Mutations in a nanobody directed at a RusA family endodeoxyribonuclease

The nanobody covers a largely hydrophobic surface formed by a β-strand and the neighbouring helices of its target, a RusA family crossover junction endodeoxyribonuclease from Gammaproteobacteria. All structures and binding outcomes described here are computed, and none comes from an assay.

Target sequence: RHYISSKGTNYRKQVTDYIKQHNLDVKTTSRIKIVITANPPDKRQRDLDNLPKAVFDSLTHAEFWGDDSQIDDMRIRRGEKVAHGSLDIMIWELKNDS

Starting nanobody: QVQLQESGGGLVQAGGSLRLSCTYSGQSSSELERGWFRQAPGKERETVATIFADGGGTQYADAVKGRFTISRDNAKDTVYLEMNSLKPEDTAVYYCASGLSFPGITLYFNWGQGTQVTVSS

The two are predicted to dock like this:
């Protein structure tokens, strides 16, 4: 599994450092579509709408985007069970003629 | 500016094979997550196959497992999708993407323009 280490880490700091390391702190102003597949760690029913908040806050702090108000289209769906859980996130900028 | 460029799409008979390629034109792609996604008319874009930067392996959608193989060549900054035993339901625009992983999250944010794959019966 290729995570940035989760042991003993401040999640926001890890996201920020990695965003800056890859020069992604561009603070885009584009309108955004997001599709999230939430892969729970077990089959217990879980509330999907709580899952993205920490991620979105971290992306805003890292200056990947201005904030989550740039999202015009967002979908969340439940995926398959995986160890420790995961979110697979597709993000793209919305364009008029694409 | 980073761009992804897909190639290898086309029209193929059911049961046939295609190999898609996607070249990353930025600096280096070796630390990036890579993947192939597809979108059929009237449907949402869905994951087809992903390959992790750190040797953490590959993942495949159930519908393509055993038929498709994702691989990467970091020296060429290219990711491949070998598609075998193609079915008409594999017809879609195929997109490659690159992204980053964080604890519990894989984020795909750079996308190619897409390449059409059409499988006729």
């Amino acid at each position: 599994r290729h995570y940035i280490s989760s042991k003993g880490t401040n999640y926001r700091k890890q996201v920020t450092d990695y965003i800056k390391q890859h020069n992604l702190d561009v603070k885009t102003t584009s309108r955004i579509k997001i599709v999230i597949t939430a892969n729970p760690p077990d089959k217990r029913q879980r509330d999907l709408d709580n899952l993205p908040k920490a991620v979105f806050d971290s992306l805003t702090h890292a200056e990947f985007w201005g904030d989550d108000s740039q999202i015009d289209d967002m979908r969340i769906r439940r995926g398959e069970k995986v160890a420790h859980g995961s979110l697979d996130i597709m993000i793209w900028e919305l364009k008029n003629d694409s | 500016q980073v761009q992804l460029q897909e190639s290898g799409g086309g029209l193929v008979q059911a049961g046939g094979s295609l190999r898609l390629s996607c070249t990353y034109s930025g600096q280096s792609s070796s630390e990036l997550e890579r993947g192939w996604f597809r979108q059929a008319p009237g449907k949402e874009r869905e994951t087809v196959a992903t390959i992790f930067a750190d040797g953490g392996g590959t993942q495949y959608a159930d519908a393509v497992k055993g038929r498709f193989t994702i691989s990467r060549d970091n020296a060429k900054d290219t990711v491949y999708l070998e598609m075998n035993s193609l079915k008409p339901e594999d017809t879609a625009v195929y997109y490659c993407a690159s992204g980053l992983s964080f604890p519990g999250i894989t984020l795909y944010f750079n996308w190619g323009q897409g390449t059409q794959v059409t499988v006729s019966s």

Numbering is sequential along each chain and follows no antibody scheme. All mutations, and all residues numbered 99 or higher, belong to the binder. Each step is compared with the template, the best design up to that point.

In the starting design, CDR3 residues 104, 106 and 108 pair through backbone hydrogen bonds with target Leu87, Ile89 and Ile91, as strands do in a sheet. Leu100, Phe102 and Pro103 lie along the helix bearing target Tyr11 and Tyr18, and Ile105 sits between the helices and the strand.

Step 1 introduces L100I and S101R, and predicted binding is essentially unchanged. Ile100 keeps the contact of Leu100 with target Tyr18 but loses His22. Ser101 only grazes the target, and Arg101 finds no lasting partner. The template stays the same.

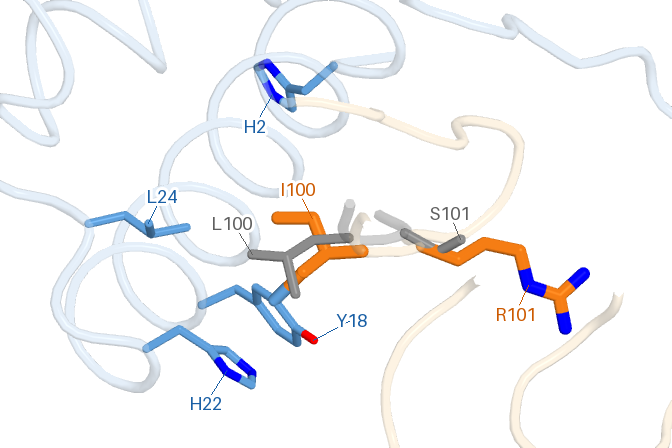
L100I and S101R near target Tyr18, His22 and Leu24, with old side chains gray, new ones orange and target residues blue. Each close-up shows one of several predicted models, with close polar atoms joined by dashes; a bond that most other predictions lack is treated as absent in the text.

Step 2 combines F52Y, L100H, F102Y and P103V, which are predicted to weaken binding greatly. No reliable pose emerges. The three CDR3 mutations alter residues resting against target Tyr11, Val15 and Tyr18 and their neighbours, and two add polarity, which may disfavor burial there. The set is dropped.

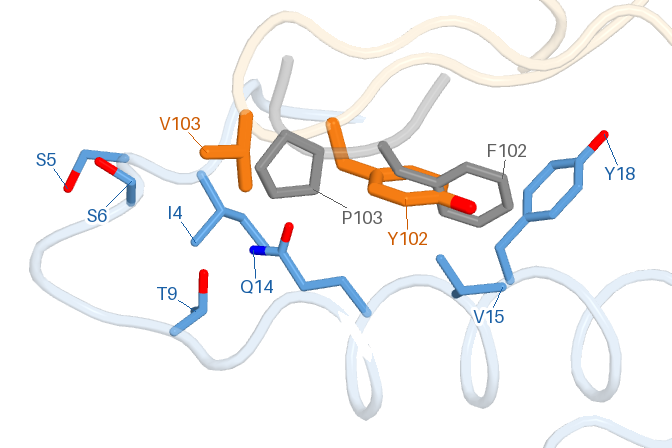
P103V and F102Y near target Ile4, Val15 and Tyr18.

In step 3, D54G, F102I, Y108R and F109D leave predicted binding much weaker, again without a dependable pose. The set removes the hydrogen bond from binder Asp54 to target His2 and three aromatic rings. Aspartate seems a poor substitute for Phe109 against target Leu24 and Phe64, although its share of the loss is unknown.

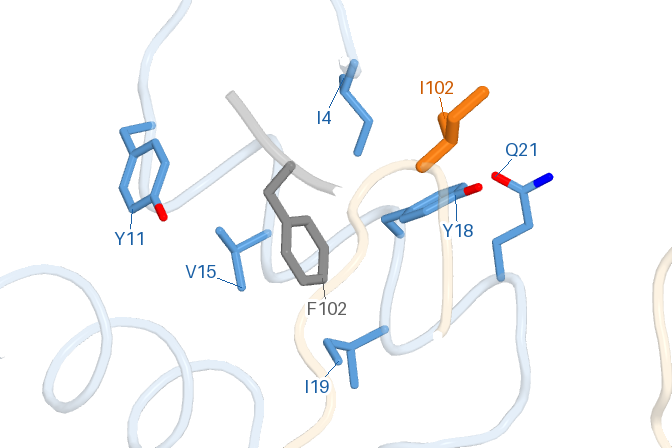
F102I, laid onto the template pose, near target Tyr11, Val15 and Tyr18.

Step 4 brings S30D, L100F, S101P and I105F, and predicted binding is improved. Phe100 contacts target His22 and Leu24, whereas leucine lay against Tyr18 and His22. Phe105 retains the contacts of isoleucine with target Val55, Leu87 and Ile89 but leaves Tyr11. Pro101 brushes Tyr18, and binder residue 30 remains free of stable contacts. The larger rings may fill the hydrophobic surface better, and proline may stiffen the loop, offsetting a lost backbone bond from Gly104 to target Leu87. All four mutations enter the template.

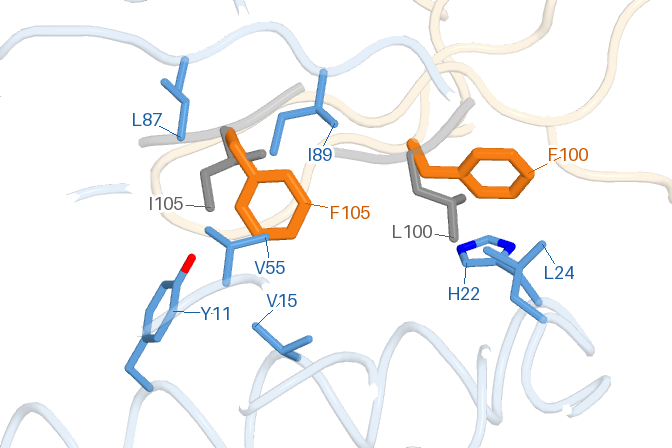
I105F and L100F among target His22, Leu24, Val55, Leu87 and Ile89.

Step 5 tests L32Q, F102E, P103R and F109L, a set expected to hurt binding severely. The complex cannot be modelled with confidence. Phe102 in the template lies against target Val15, Tyr18, Ile19 and Leu24, where burying a carboxylate should be costly. Pro103 and Phe109 also give up side chains that contact the target, so several causes are possible. The mutations are discarded.

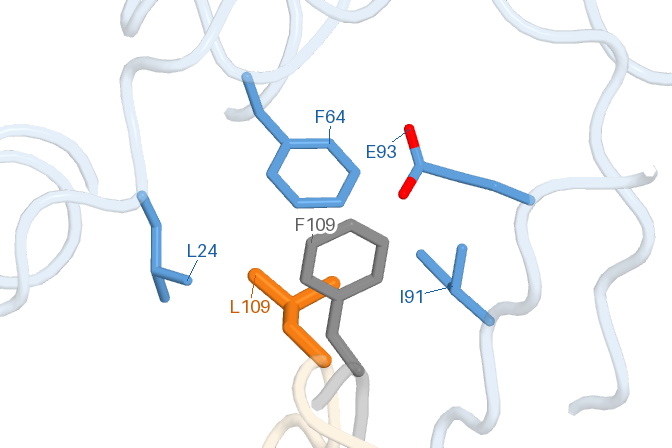
F109L, laid onto the template pose, near target Leu24, Phe64, Ile91 and Glu93.

With A53S and G99I in step 6, predicted binding is stronger. Neither position contacts the target consistently, before or after. Elsewhere, Phe109 regains a contact with target Leu24, and binder Asp62 moves away from the like charge of target Glu80, while binder Glu44 loses its salt bridge to target Lys33. The gain may be indirect, perhaps through a less flexible CDR3 base. Both mutations are carried forward.

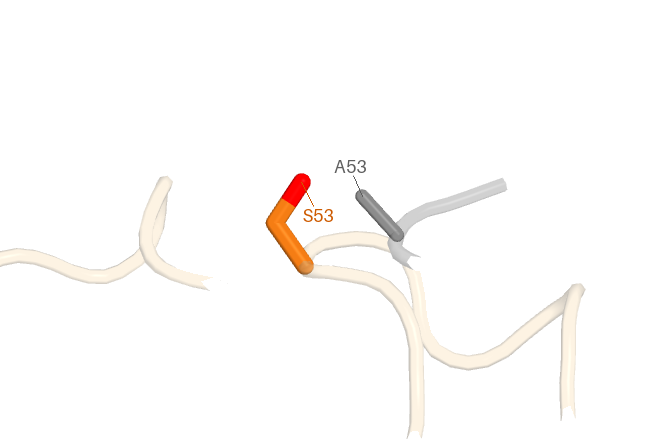
A53S, with no target residue close enough to be drawn.

Step 7 adds E33P and F52Y, which are predicted to strengthen binding. These positions also lack steady target contacts, so the reason is uncertain, but the interface rearranges. Phe100 leaves target Tyr18 and His22 for Asn23 and Val26, and binder Leu32 meets target Asn23. Phe102 now lies against target Leu24, Leu59, Ala62 and Phe64. This design becomes the template, which suggests that F52Y alone does not account for the loss in step 2.

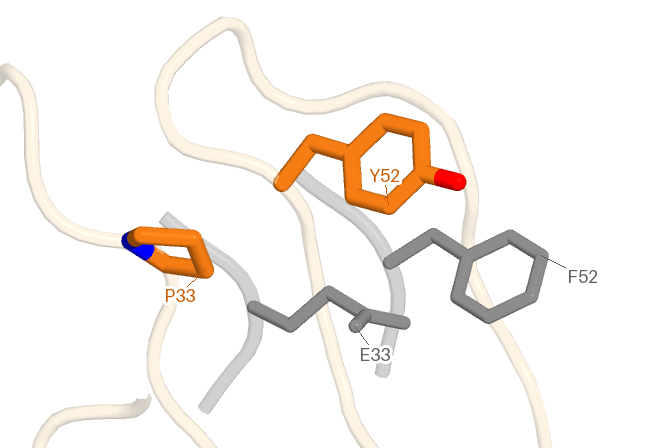
E33P and F52Y, with no target residue near enough to be shown.

In step 8, F100L, P101G, P103L and F105L reduce predicted binding. The pose moves, and Leu100 falls back to target Tyr18 and His22. Gly101 lacks the backbone hydrogen bond that Pro101 makes to Tyr18, and Leu103 trades Tyr18 for target Tyr11 and Gln14. Leu105 misses target Ser58 and Leu59, which Phe105 reaches. Smaller side chains and a looser loop may both contribute, and the template is kept.

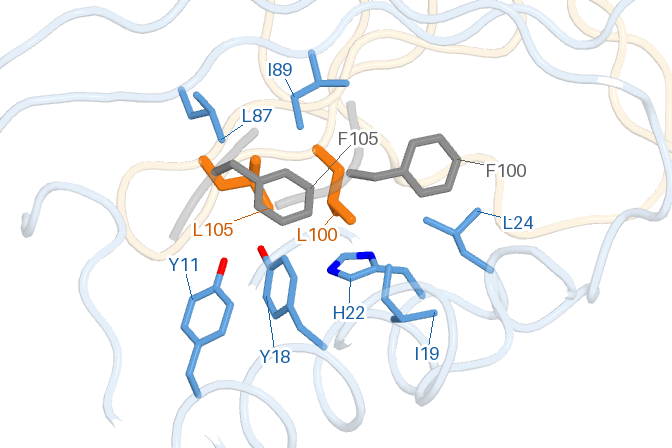
F105L and F100L near target Tyr18, His22, Leu87 and Ile89.

Step 9 makes F105Y and Y108F, and predicted binding is sharply reduced. Tyr105 hydrogen bonds to target Ser58 and touches Tyr11 but loses Leu59, in an altered pose. Phe108 keeps the strand pairing but cannot hydrogen bond to target Asp88. A hydroxyl may be unwelcome in the mostly nonpolar pocket around residue 105 and useful at 108, but the two effects cannot be separated. Neither mutation is retained.

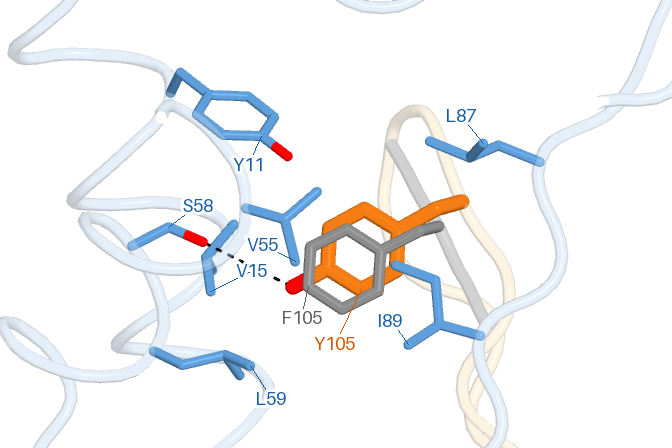
F105Y among target Val55, Ser58, Leu59, Leu87 and Ile89.

Step 10 pairs P101L with F109R, and predicted binding is weaker. Leu101 keeps the backbone bond to target Tyr18 but loses the contact with His22. Arg109 forms a salt bridge to target Glu93 and lies against Leu24, Phe64 and Ile91, while binder Glu44 loses its bridge to target Arg77. The new ion pair evidently does not compensate, possibly because the charge sits among nonpolar residues. The template stands.

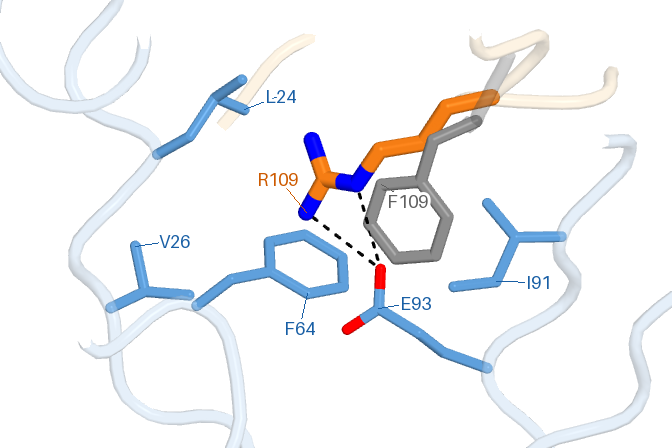
F109R near target Leu24, Phe64, Ile91 and Glu93.

For L32R and T106S in step 11, predicted binding is about the same. Binder Arg32 replaces the packing of leucine on target Asn23 with hydrogen bonds to the backbone of His22 and Asn23. Ser106 preserves both bonds to target Leu87 and Ile89, as suits a position that acts through its main chain. The pair is not adopted.

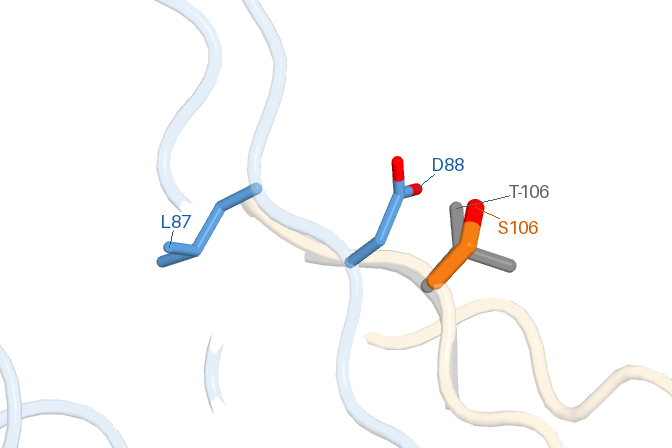
T106S beside target Leu87 and Asp88.

Step 12 applies S29G and G104S, which are expected to hurt binding. Binder residue 29 loses a marginal contact with target Asn23. Ser104 gains a hydrogen bond to target Tyr11, where glycine only skimmed Leu87, but Phe100 loses target Asn23 and Val26. The turn may need the backbone freedom of glycine, and the template is left as it is.

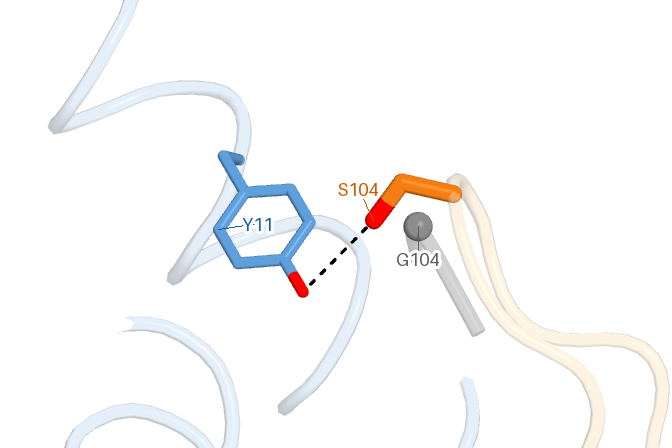
G104S beside target Tyr11.

Step 13 combines L32I, F100Y, G104A and F105L, and predicted binding falls steeply. In a displaced pose, binder Ile32 and Tyr100 move from target Asn23 to His22, and Ala104 makes only glancing contacts. Leu105 keeps target Leu87 and Ile89 but loses Val55, Ser58 and Leu59. As in step 8, leucine appears to underfill this pocket, though other mutations again accompany it. The set is rejected.

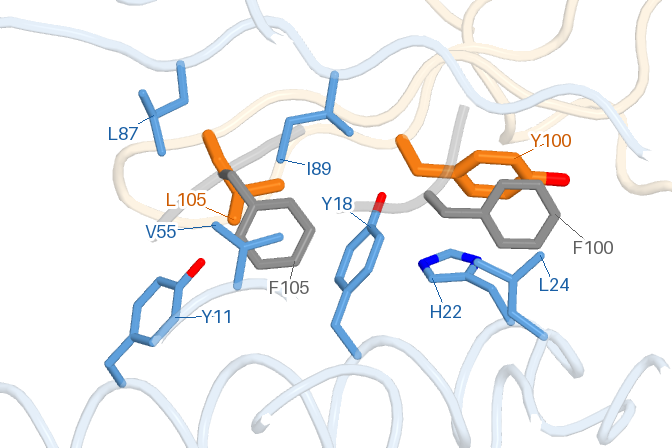
F105L and F100Y near target Tyr18, His22, Leu24, Leu87 and Ile89.

In step 14, P101S and L107I are predicted to weaken binding. Ser101 loses the contacts of proline with target Tyr18 and His22, and Ile107 exchanges target Phe64 for Leu59 while holding Ile89 and Ile91. The pose changes, perhaps because the loop lacks the restraint of proline. The template is unaltered.

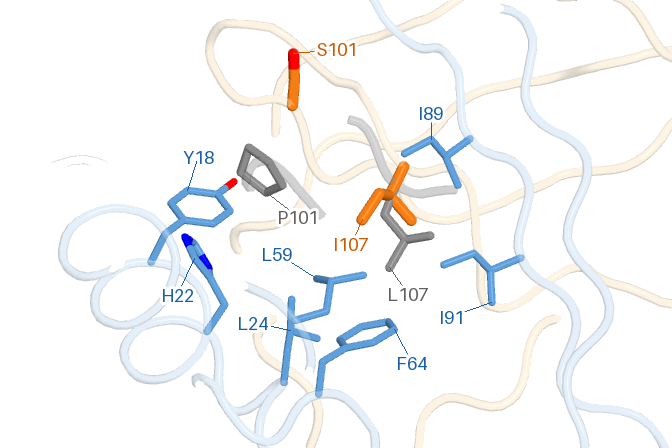
L107I and P101S near target Tyr18, His22, Phe64, Ile89 and Ile91.

Step 15 introduces F102Y and Y108H, and predicted binding is far weaker. The binder repositions, with Tyr102 against target Gln14, Val15 and Tyr18, away from the pocket at Leu24, Leu59, Ala62 and Phe64. His108 maintains the strand pairing and the Asp88 hydrogen bond, though it no longer packs against that residue. Poor tolerance of a hydroxyl in the pocket is a plausible cause, and the pair is set aside.

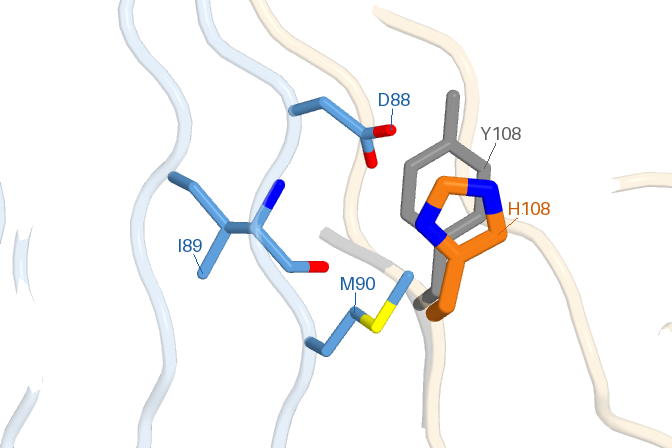
Y108H beside target Asp88, Ile89 and Met90.

With G104E and Y108V in step 16, predicted binding is reduced. Glu104 rests on target Tyr11 without a salt bridge. Val108 retains the strand pairing and target Met90 but loses Asp88. The pose also shifts, and binder Glu44 separates from target Arg77. Strand pairing alone seems insufficient to hold the template arrangement.

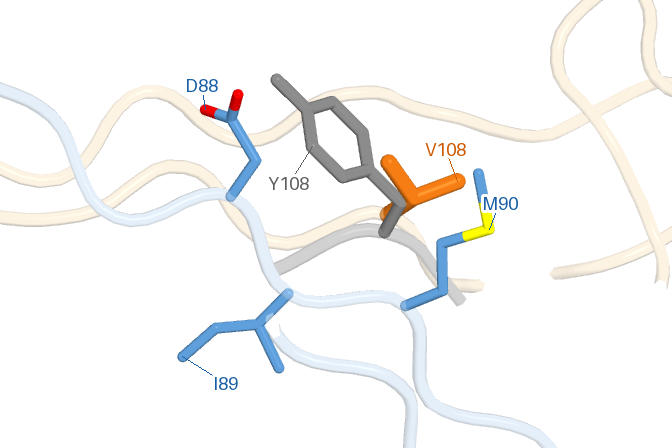
Y108V beside target Asp88, Ile89 and Met90.

The best design is that of step 7, carrying S30D, E33P, F52Y, A53S, G99I, L100F, S101P and I105F. Its predicted binding is much stronger than at the start, and its interface is modelled with confidence.

Final nanobody: QVQLQESGGGLVQAGGSLRLSCTYSGQSSDELPRGWFRQAPGKERETVATIYSDGGGTQYADAVKGRFTISRDNAKDTVYLEMNSLKPEDTAVYYCASIFPFPGFTLYFNWGQGTQVTVSS

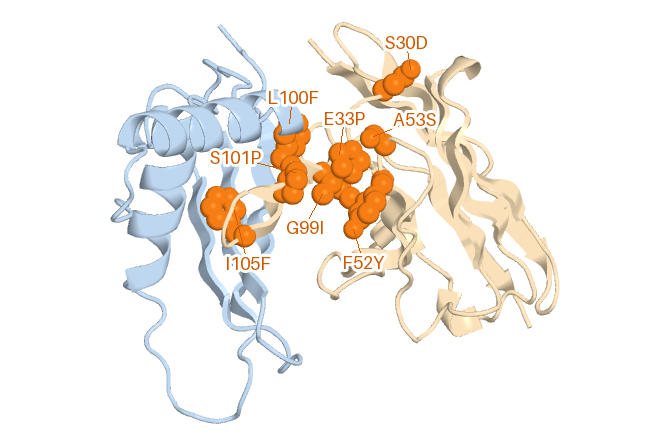
The final complex, with the target pale blue, the binder pale orange and side chains that differ from the start as orange spheres.

The predictions favor a CDR3 that pairs with target Leu87, Ile89 and Ile91 through residues 106 and 108 and fills the adjoining surface with nonpolar side chains. Phenylalanine suits position 100 at target Leu24 and Val26, 102 at Leu59, Ala62 and Phe64, 105 at Val55, Leu59 and Leu87, and 109 at Phe64 and Ile91. Leu107 adds hydrophobic packing, and Tyr108 both covers target Met90 and hydrogen bonds to Asp88. In the framework, Trp111 lies on target Met90 and Trp92, and binder Glu44 pairs with target Arg75 and Arg77.

Pro101, Pro103 and Gly104 appear to shape the loop, while binder positions 32 and 106 tolerate some change. The predictions disfavor hydroxyls, charges or smaller side chains in place of the four phenylalanines, even where a new hydrogen bond or salt bridge forms. Because every step changes several residues, these preferences are inferred from combinations.